Engineer: What surface of the target does the binder cover?

Analyst: A largely hydrophobic, helical patch on a DUF3572 domain-containing protein from Hyphomicrobiales. The structures and binding changes here are all computed by a model, not measured.

Engineer: The target sequence is MQSFGNRRFPGKNDPSRERAETLAIEALGYIAGDAKALERFMSLSGLQPDNLRAAAAEPGFLAGVLDFLASDETLLLAFTANAGRNPGEVERARLALAPAGEAI

The starting nanobody, numbered sequentially like the target, is EVQLLESGGGEVQPGGSLRLSCAASGFIDEFDIMSWYRQAPGKQREWVSTIILGVITIYAESVKGRFTISRDNAKNTLYLQMSSLRAEDTAVYYCAKIGNYAKIRGPSTDNGYWGQGTLVTVKP

Structure prediction before any mutation:
């Protein structure tokens, strides 16, 4: 049937919500390491010190981090190169964290 | 510059609890990424837990449900509450402020600020 047998992928590592959340937190750490990127992220997200705790507790916060990252191709490519990841992993993580109505 | 000093390590029986503290001497703002790592004798340093923005927490699978990371910004202090301790938790525990562009989950070698560590020994 398939003489090459099994797919030679890390195919046992389906993206899970937890893995996607971990990637989003890595991305946030990368953004936080760049004062300009962090300032833009905070501004676009409406984040300030006095609302930060409440905002970070919202279910969609980590998805918003990935959305910000994906909107800036230069930052996205820099992050994925630094983290040893490819940009496709970020897109899959966005889908895994998206609200259910957007997962279609 | 930031200097970090861990405390609270010691000997404990299996199933016991410890609370580690990490006092920072420099400014740590709420945007800084703070983590705990550990290194058992003869093993690679491994990531334990991270807190971002003072509220977003993630944990290594091996400690999830047993360890709790937190920070007190007023006291400039990071904590690791450990419970249900096991022999495999025996290690030197390090507090770290993750440096710019450093990977959170890997052993950080060149980027960031690290404490000297505090030893946790879980008796067999």
């Amino acid at each position: 049937m398939q003489s090459f047998g099994n797919r030679r992928f890390p195919g046992k590592n389906d993206p899970s919500r937890e893995r996607a959340e971990t990637l989003a937190i890595e991305a946030l750490g990368y953004i936080a390491g760049d004062a300009k990127a962090l300032e833009r992220f905070m501004s676009l997200s409406g984040l300030q010190p006095d609302n930060l705790r409440a905002a970070a507790a919202e279910p969609g916060f980590l998805a918003g981090v990935l959305d910000f990252l994906a909107s800036d191709e230069t930052l996205l490519l820099a992050f994925t190169a630094n983290a040893g990841r490819n940009p496709g992993e970020v897109e899959r993580a966005r889908l895994a964290l998206a609200p259910a109505g957007e997962a279609i | 510059e930031v200097q970090l000093l861990e405390s609270g390590g010691g000997e404990v029986q299996p199933g016991g609890s410890l609370r580690l503290s990490c006092a920072a001497s420099g400014f740590i703002d709420e945007f800084d990424i703070m983590s705990w790592y550990r290194q058992a004798p003869g093993k690679q340093r491994e990531w334990v837990s991270t807190i971002i923005l003072g509220v977003i927490t993630i944990y290594a699978e091996s400690v999830k449900g047993r360890f709790t990371i937190s920070r007190d910004n007023a006291k400039n202090t990071l904590y690791l509450q450990m419970s249900s301790l096991r022999a495999e938790d025996t290690a030197v525990y390090y507090c770290a402020k993750i440096g710019n562009y450093a990977k959170i989950r890997g052993p950080s070698t060149d980027n960031g600020y690290w404490g000297q560590g505090t030893l946790v020994t879980v008796k067999p």

Where do they meet?

Analyst: In CDR1, F31 rests on target L38, M42 and L52, and binder I33 on target G29 and A32. CDR2 covers target I25, L28, L52, R53, A56 and F61, while CDR3 reaches target Y30. Each round edits the best binder so far, called the reference.

Engineer: Round 1 combines G54K in CDR2 with Y101T in CDR3. The glycine grazes target R53, and the tyrosine lies against target Y30. What happens?

Analyst: The pair comes out behind in the prediction, with no reliable pose. Lysine might repel the arginine, but losing the aromatic ring could also matter.

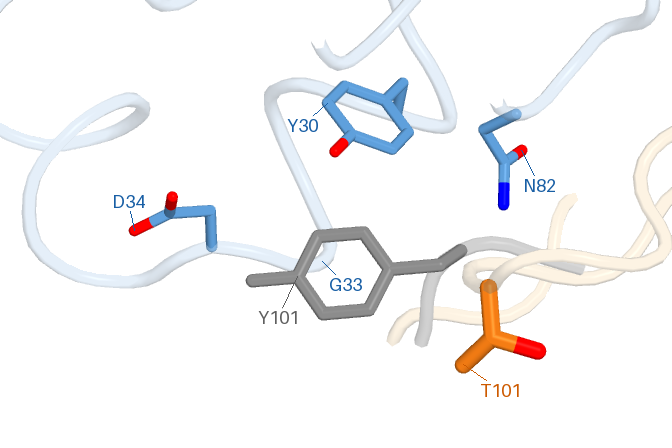
Y101T near target Y30 and N82, with the old side chain gray, the new one orange and target residues blue. Each close-up shows one of several predicted models, with close polar atoms joined by dashes; the text goes by what most predictions agree on, which may be fewer bonds.

Engineer: Round 2 tries G54D alone, beside that same target arginine.

Analyst: It is a predicted loss. The binder cannot be placed confidently, so contacts offer no explanation, but an opposite charge is apparently not enough here.

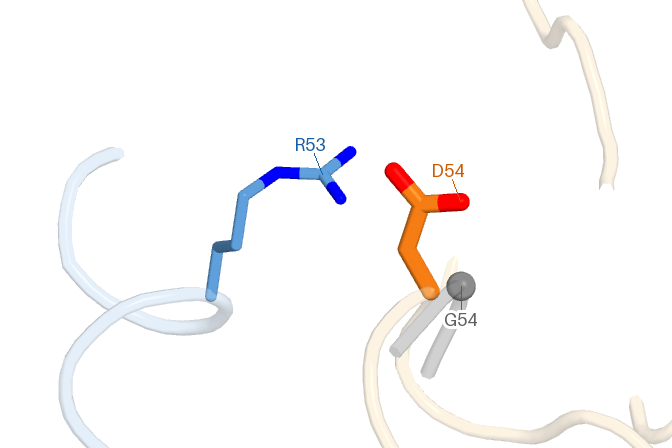
G54D beside target R53, laid onto the earlier design's pose.

Engineer: Round 3 makes E30I in CDR1 and R105S in CDR3. The old residues only brush target P49 and E26, respectively.

Analyst: The predicted effect is positive, and both edits enter the reference. The isoleucine skims target P49 and L52, and the serine skims target E26. Such faint contacts don't explain the gain.

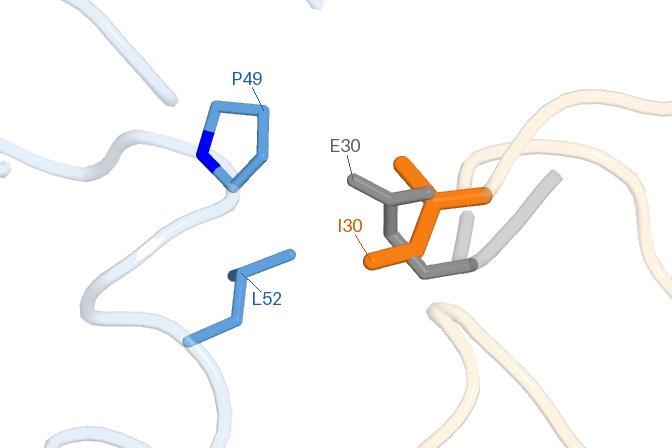
E30I with target P49 and L52.

Engineer: Round 4 puts I104A and G106R into CDR3. The isoleucine sits against target I25 and E26, while the glycine has no steady partner.

Analyst: That brings a large predicted loss and an uncertain pose. Alanine may give up useful packing, or arginine may restrict a loop that needs glycine's flexibility.

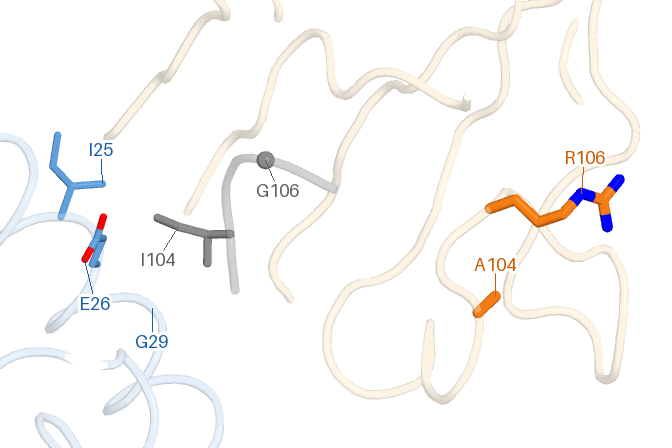
I104A and G106R on the earlier pose, near target I25, E26 and G29.

Engineer: What about I52L in round 5? This CDR2 isoleucine contacts target L28.

Analyst: It falls far behind in the prediction, without a dependable pose. Leucine is the same size but branches differently, so shape may matter in this version of the loop.

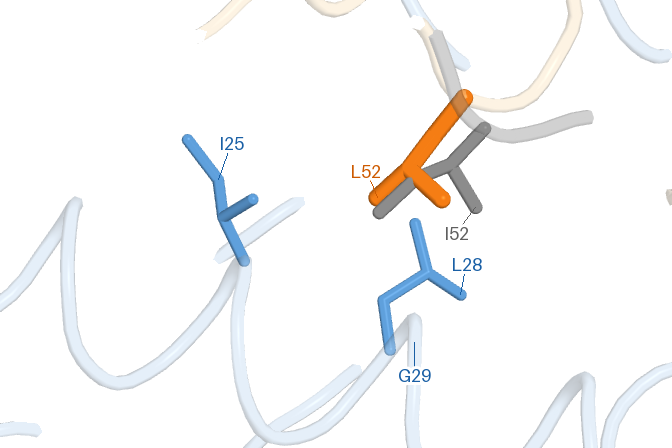
I52L with target I25, L28 and G29.

Engineer: Round 6 combines I52L with G54E and Y101G. The isoleucine meets target L28, and the glycine grazes target R53. The tyrosine lies on target Y30 and D34, with a backbone hydrogen bond to target N82.

Analyst: This trio outperforms in silico and becomes the reference. The leucine contacts target I25 and L28, the glutamate forms a salt bridge with target R53, and the new glycine keeps the backbone bond. Binder F31 adds target L28 and A32, while binder I33 shifts from target G29 to I25. Since I52L alone is a large predicted loss, its effect seems to depend on the accompanying edits.

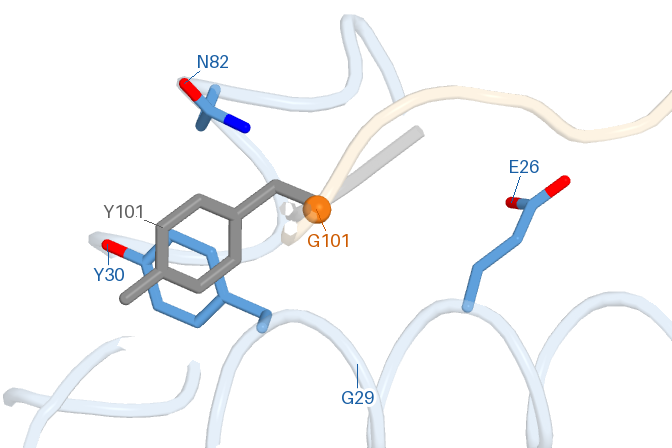
Y101G near target Y30 and N82, with the old binder laid onto the new pose.

Engineer: Round 7 makes F31L, E54G and G101T. The phenylalanine nestles among target L28, A32, L38, M42 and L52, and the other two supply that salt bridge and backbone bond.

Analyst: The variant is predicted to bind much more weakly, and its placement is unresolved. A smaller hydrophobic side chain and a missing charge are plausible causes, though neither is isolated.

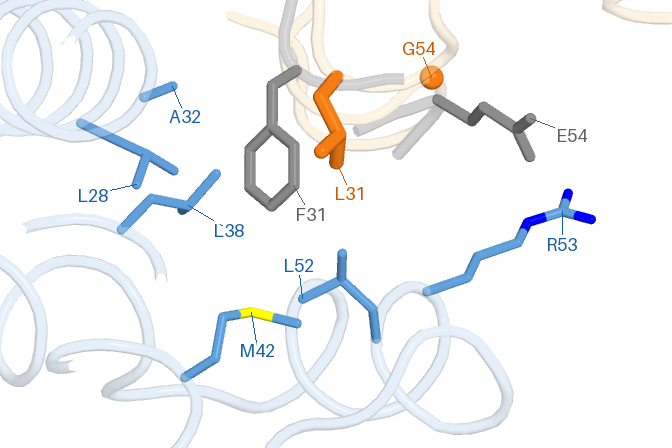
F31L and E54G on the earlier pose, with target L28, L38, M42 and R53.

Engineer: Round 8 pairs G101D with I104Y. The glycine bonds to target N82. The isoleucine covers target T22, I25 and E26, with a backbone hydrogen bond to that glutamate.

Analyst: The predicted effect is strongly negative, and no trustworthy pose emerges. Tyrosine may be too bulky against the helix, or aspartate may suit the loop poorly.

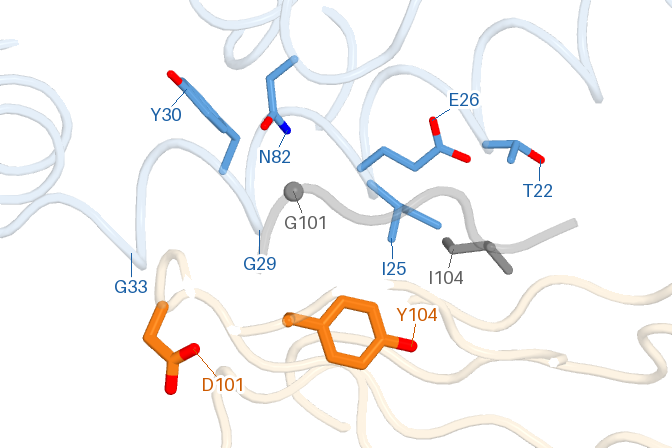
I104Y and G101D on the earlier pose, near target I25, E26 and N82.

Engineer: Round 9 is K103N in CDR3, where the lysine leans on target E26 and R85.

Analyst: It underperforms in silico. Asparagine hardly reaches either residue, although binder L53 picks up target L28. Lysine's length, and its charge near the glutamate, probably help.

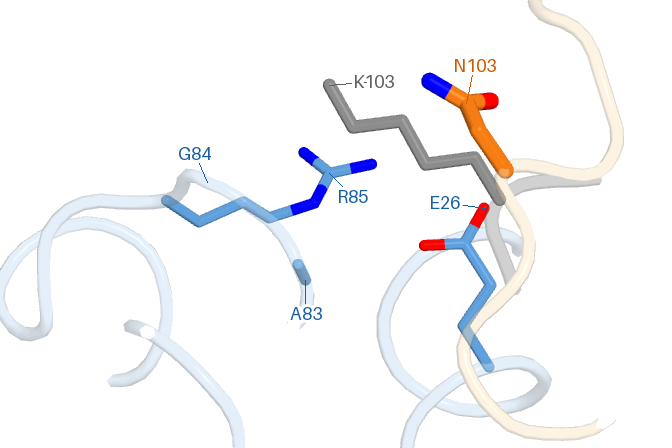
K103N with target E26 and R85.

Engineer: In round 10, I58K replaces a CDR2 residue resting on target T22 and I25.

Analyst: That is a predicted gain, and it is carried forward. Lysine forms salt bridges with target E18 and E21 while still lying against target I25. Binder E61 also loses its like-charge encounter with target E18. Lysine likely fits because its hydrocarbon stem preserves packing while its tip reaches the acids.

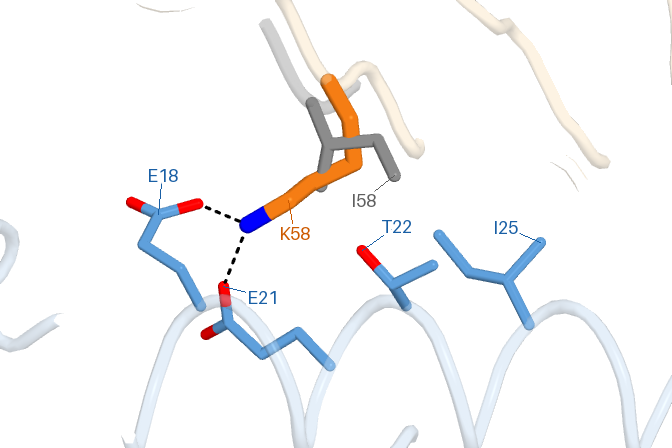
I58K among target E18, E21, T22 and I25.

Engineer: Round 11 restores tyrosine with G101Y. The glycine now lightly touches target E26, G29, Y30, F79, N82 and A83.

Analyst: The reversal comes out behind in the prediction. The ring settles on target Y30 and N82, but binder N100 loses its hydrogen bond to the target G29 backbone and its contact with target G33. Binder K103 also comes off target E26. Glycine may let its neighbors sit closer.

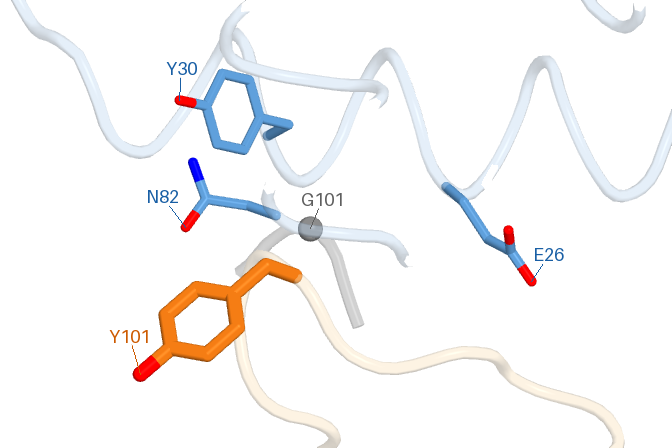
G101Y with target E26, Y30 and N82.

Engineer: Round 12 tries I33L in CDR1, where isoleucine touches target I25.

Analyst: The predicted effect is negative. Leucine keeps that contact, but binder I104 loses its own with target I25, suggesting that the altered branching disturbs shared packing.

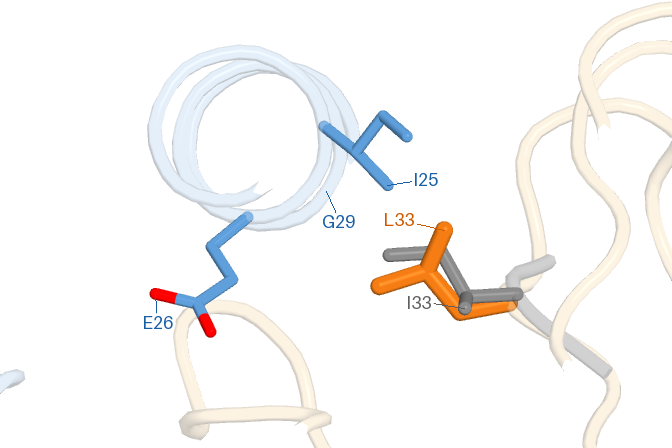
I33L near target I25, E26 and G29.

Engineer: And I33T in round 13, at the same contact with target I25?

Analyst: It is predicted to bind more weakly. Threonine finds no stable partner. Binder L53 gains target L28, but binder F31 loses it, binder L52 leaves target I25, and binder N100 loses its hydrogen bond. Both isoleucine's shape and its hydrophobicity seem to count.

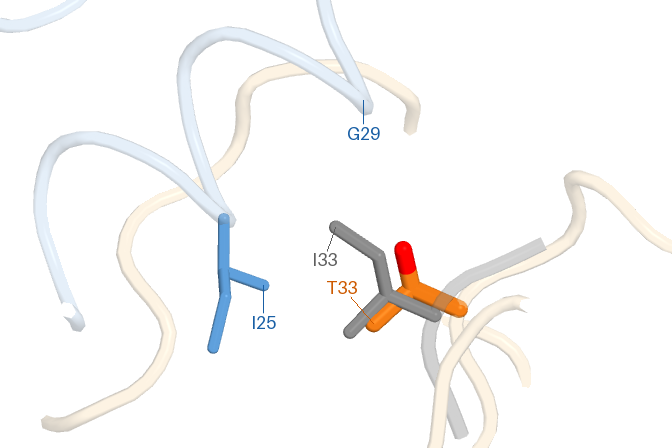
I33T near target I25 and G29.

Engineer: Round 14 makes L53I and E54Q in CDR2. The leucine contacts target L52, A56 and F61, and the glutamate pairs with target R53.

Analyst: The prediction is about level, so the reference stays. Isoleucine keeps those partners and adds target R53, which glutamine both lies against and hydrogen-bonds to. Binder I30 also settles onto target L52. A neutral polar partner may serve the arginine, unless the added packing masks a cost.

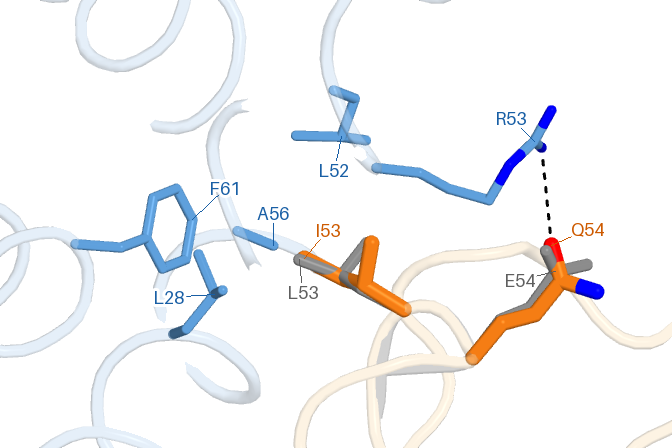
L53I and E54Q with target L52, R53, A56 and F61.

Engineer: Round 15 brings I33F, L52W and I56L. All three old residues touch target I25. Binder L52 also meets target L28, and binder I56 meets target A56, F61 and L62.

Analyst: The set underperforms badly in silico. Phenylalanine reaches target I25, L28 and G29, and tryptophan target L28, A56 and F61, but the new leucine retains only target L62. Binder F31 loses target L28, binder L53 loses target F61, and binder N100 loses its hydrogen bond. The larger rings may displace their neighbors.

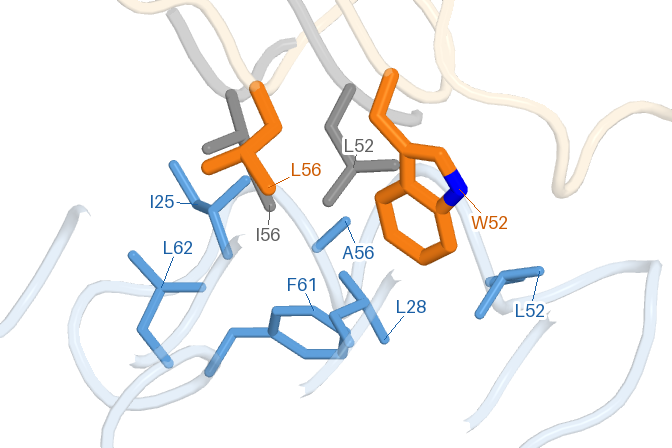
I56L and L52W among target I25, L28, A56, F61 and L62.

Engineer: Round 16 is K103Y. The lysine lies against target E26 and R85, close to the arginine's like charge.

Analyst: The predicted loss is large. Tyrosine keeps only target R85, binder N100 loses target G29 and G33, and binder V55 loses target A57. Any relief from repulsion seems outweighed by the lost contacts.

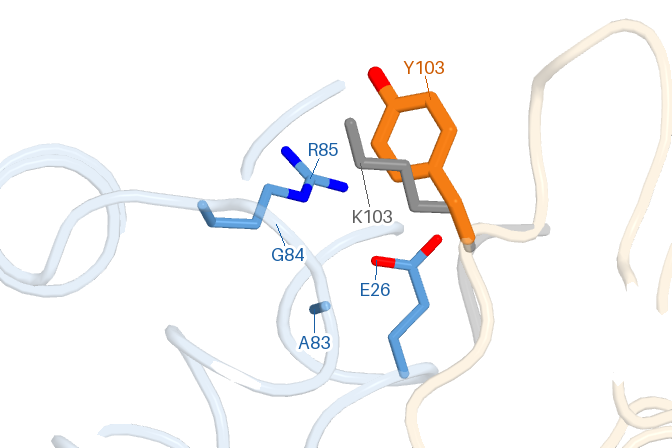
K103Y beside target E26 and R85.

Engineer: Round 17 combines E54D, A102H and K103N. The glutamate bridges to target R53, the alanine grazes target E26, and the lysine contacts target E26 and R85.

Analyst: It comes out behind in the prediction. Aspartate keeps the salt bridge, but histidine only brushes target E26 and N82, and asparagine target E26, A83 and R85. Binder N100 loses its hydrogen bond. K103N may contribute, since it is also a predicted loss alone.

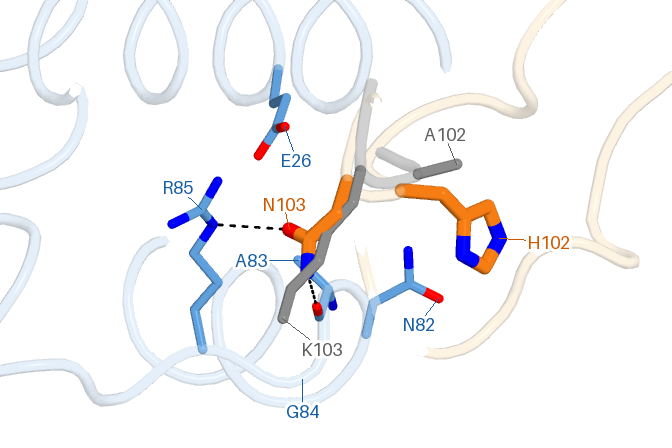
K103N and A102H near target E26, N82 and R85.

Engineer: Which design is best overall?

Analyst: The round 10 reference, carrying E30I, I52L, G54E, I58K, Y101G and R105S. It is predicted to bind far more tightly than the start, with a confidently modelled interface.

Its sequence is EVQLLESGGGEVQPGGSLRLSCAASGFIDIFDIMSWYRQAPGKQREWVSTILLEVITKYAESVKGRFTISRDNAKNTLYLQMSSLRAEDTAVYYCAKIGNGAKISGPSTDNGYWGQGTLVTVKP

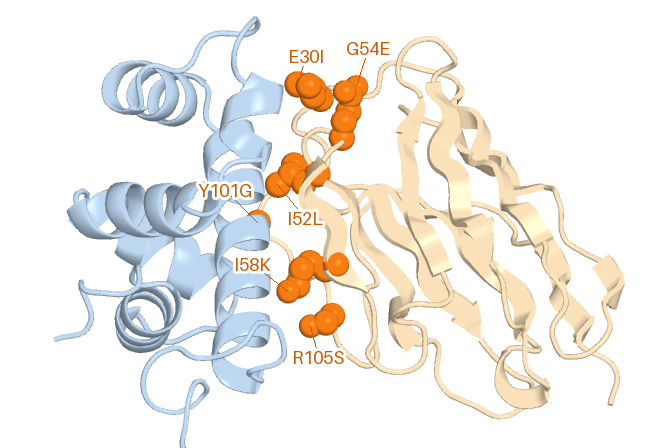
The final complex, with the target pale blue, the binder pale orange and side chains that differ from the start as orange spheres.

Engineer: So what does this target want from a binder?

Analyst: The predictions favor a closely fitted hydrophobic center. Binder F31 supplies a ring against target L28, A32, L38 and L52, while aliphatic side chains at binder positions 33, 52, 53, 56 and 104 cover the patch around target I25, L28, A56 and F61.

At the rim they favor complementary charges: binder K58 for target E18 and E21, framework K64 for target E18, and binder E54, or possibly glutamine, for target R53. In CDR3 they prefer glycine at 101 and lysine at 103, with binder N100 bonded to the target G29 backbone.

They argue against crowding the center with new rings, shrinking its side chains, or replacing binder I33 or K103, although the first two cautions rest mainly on combined edits. Even a conservative swap needs judging in context, as I52L shows.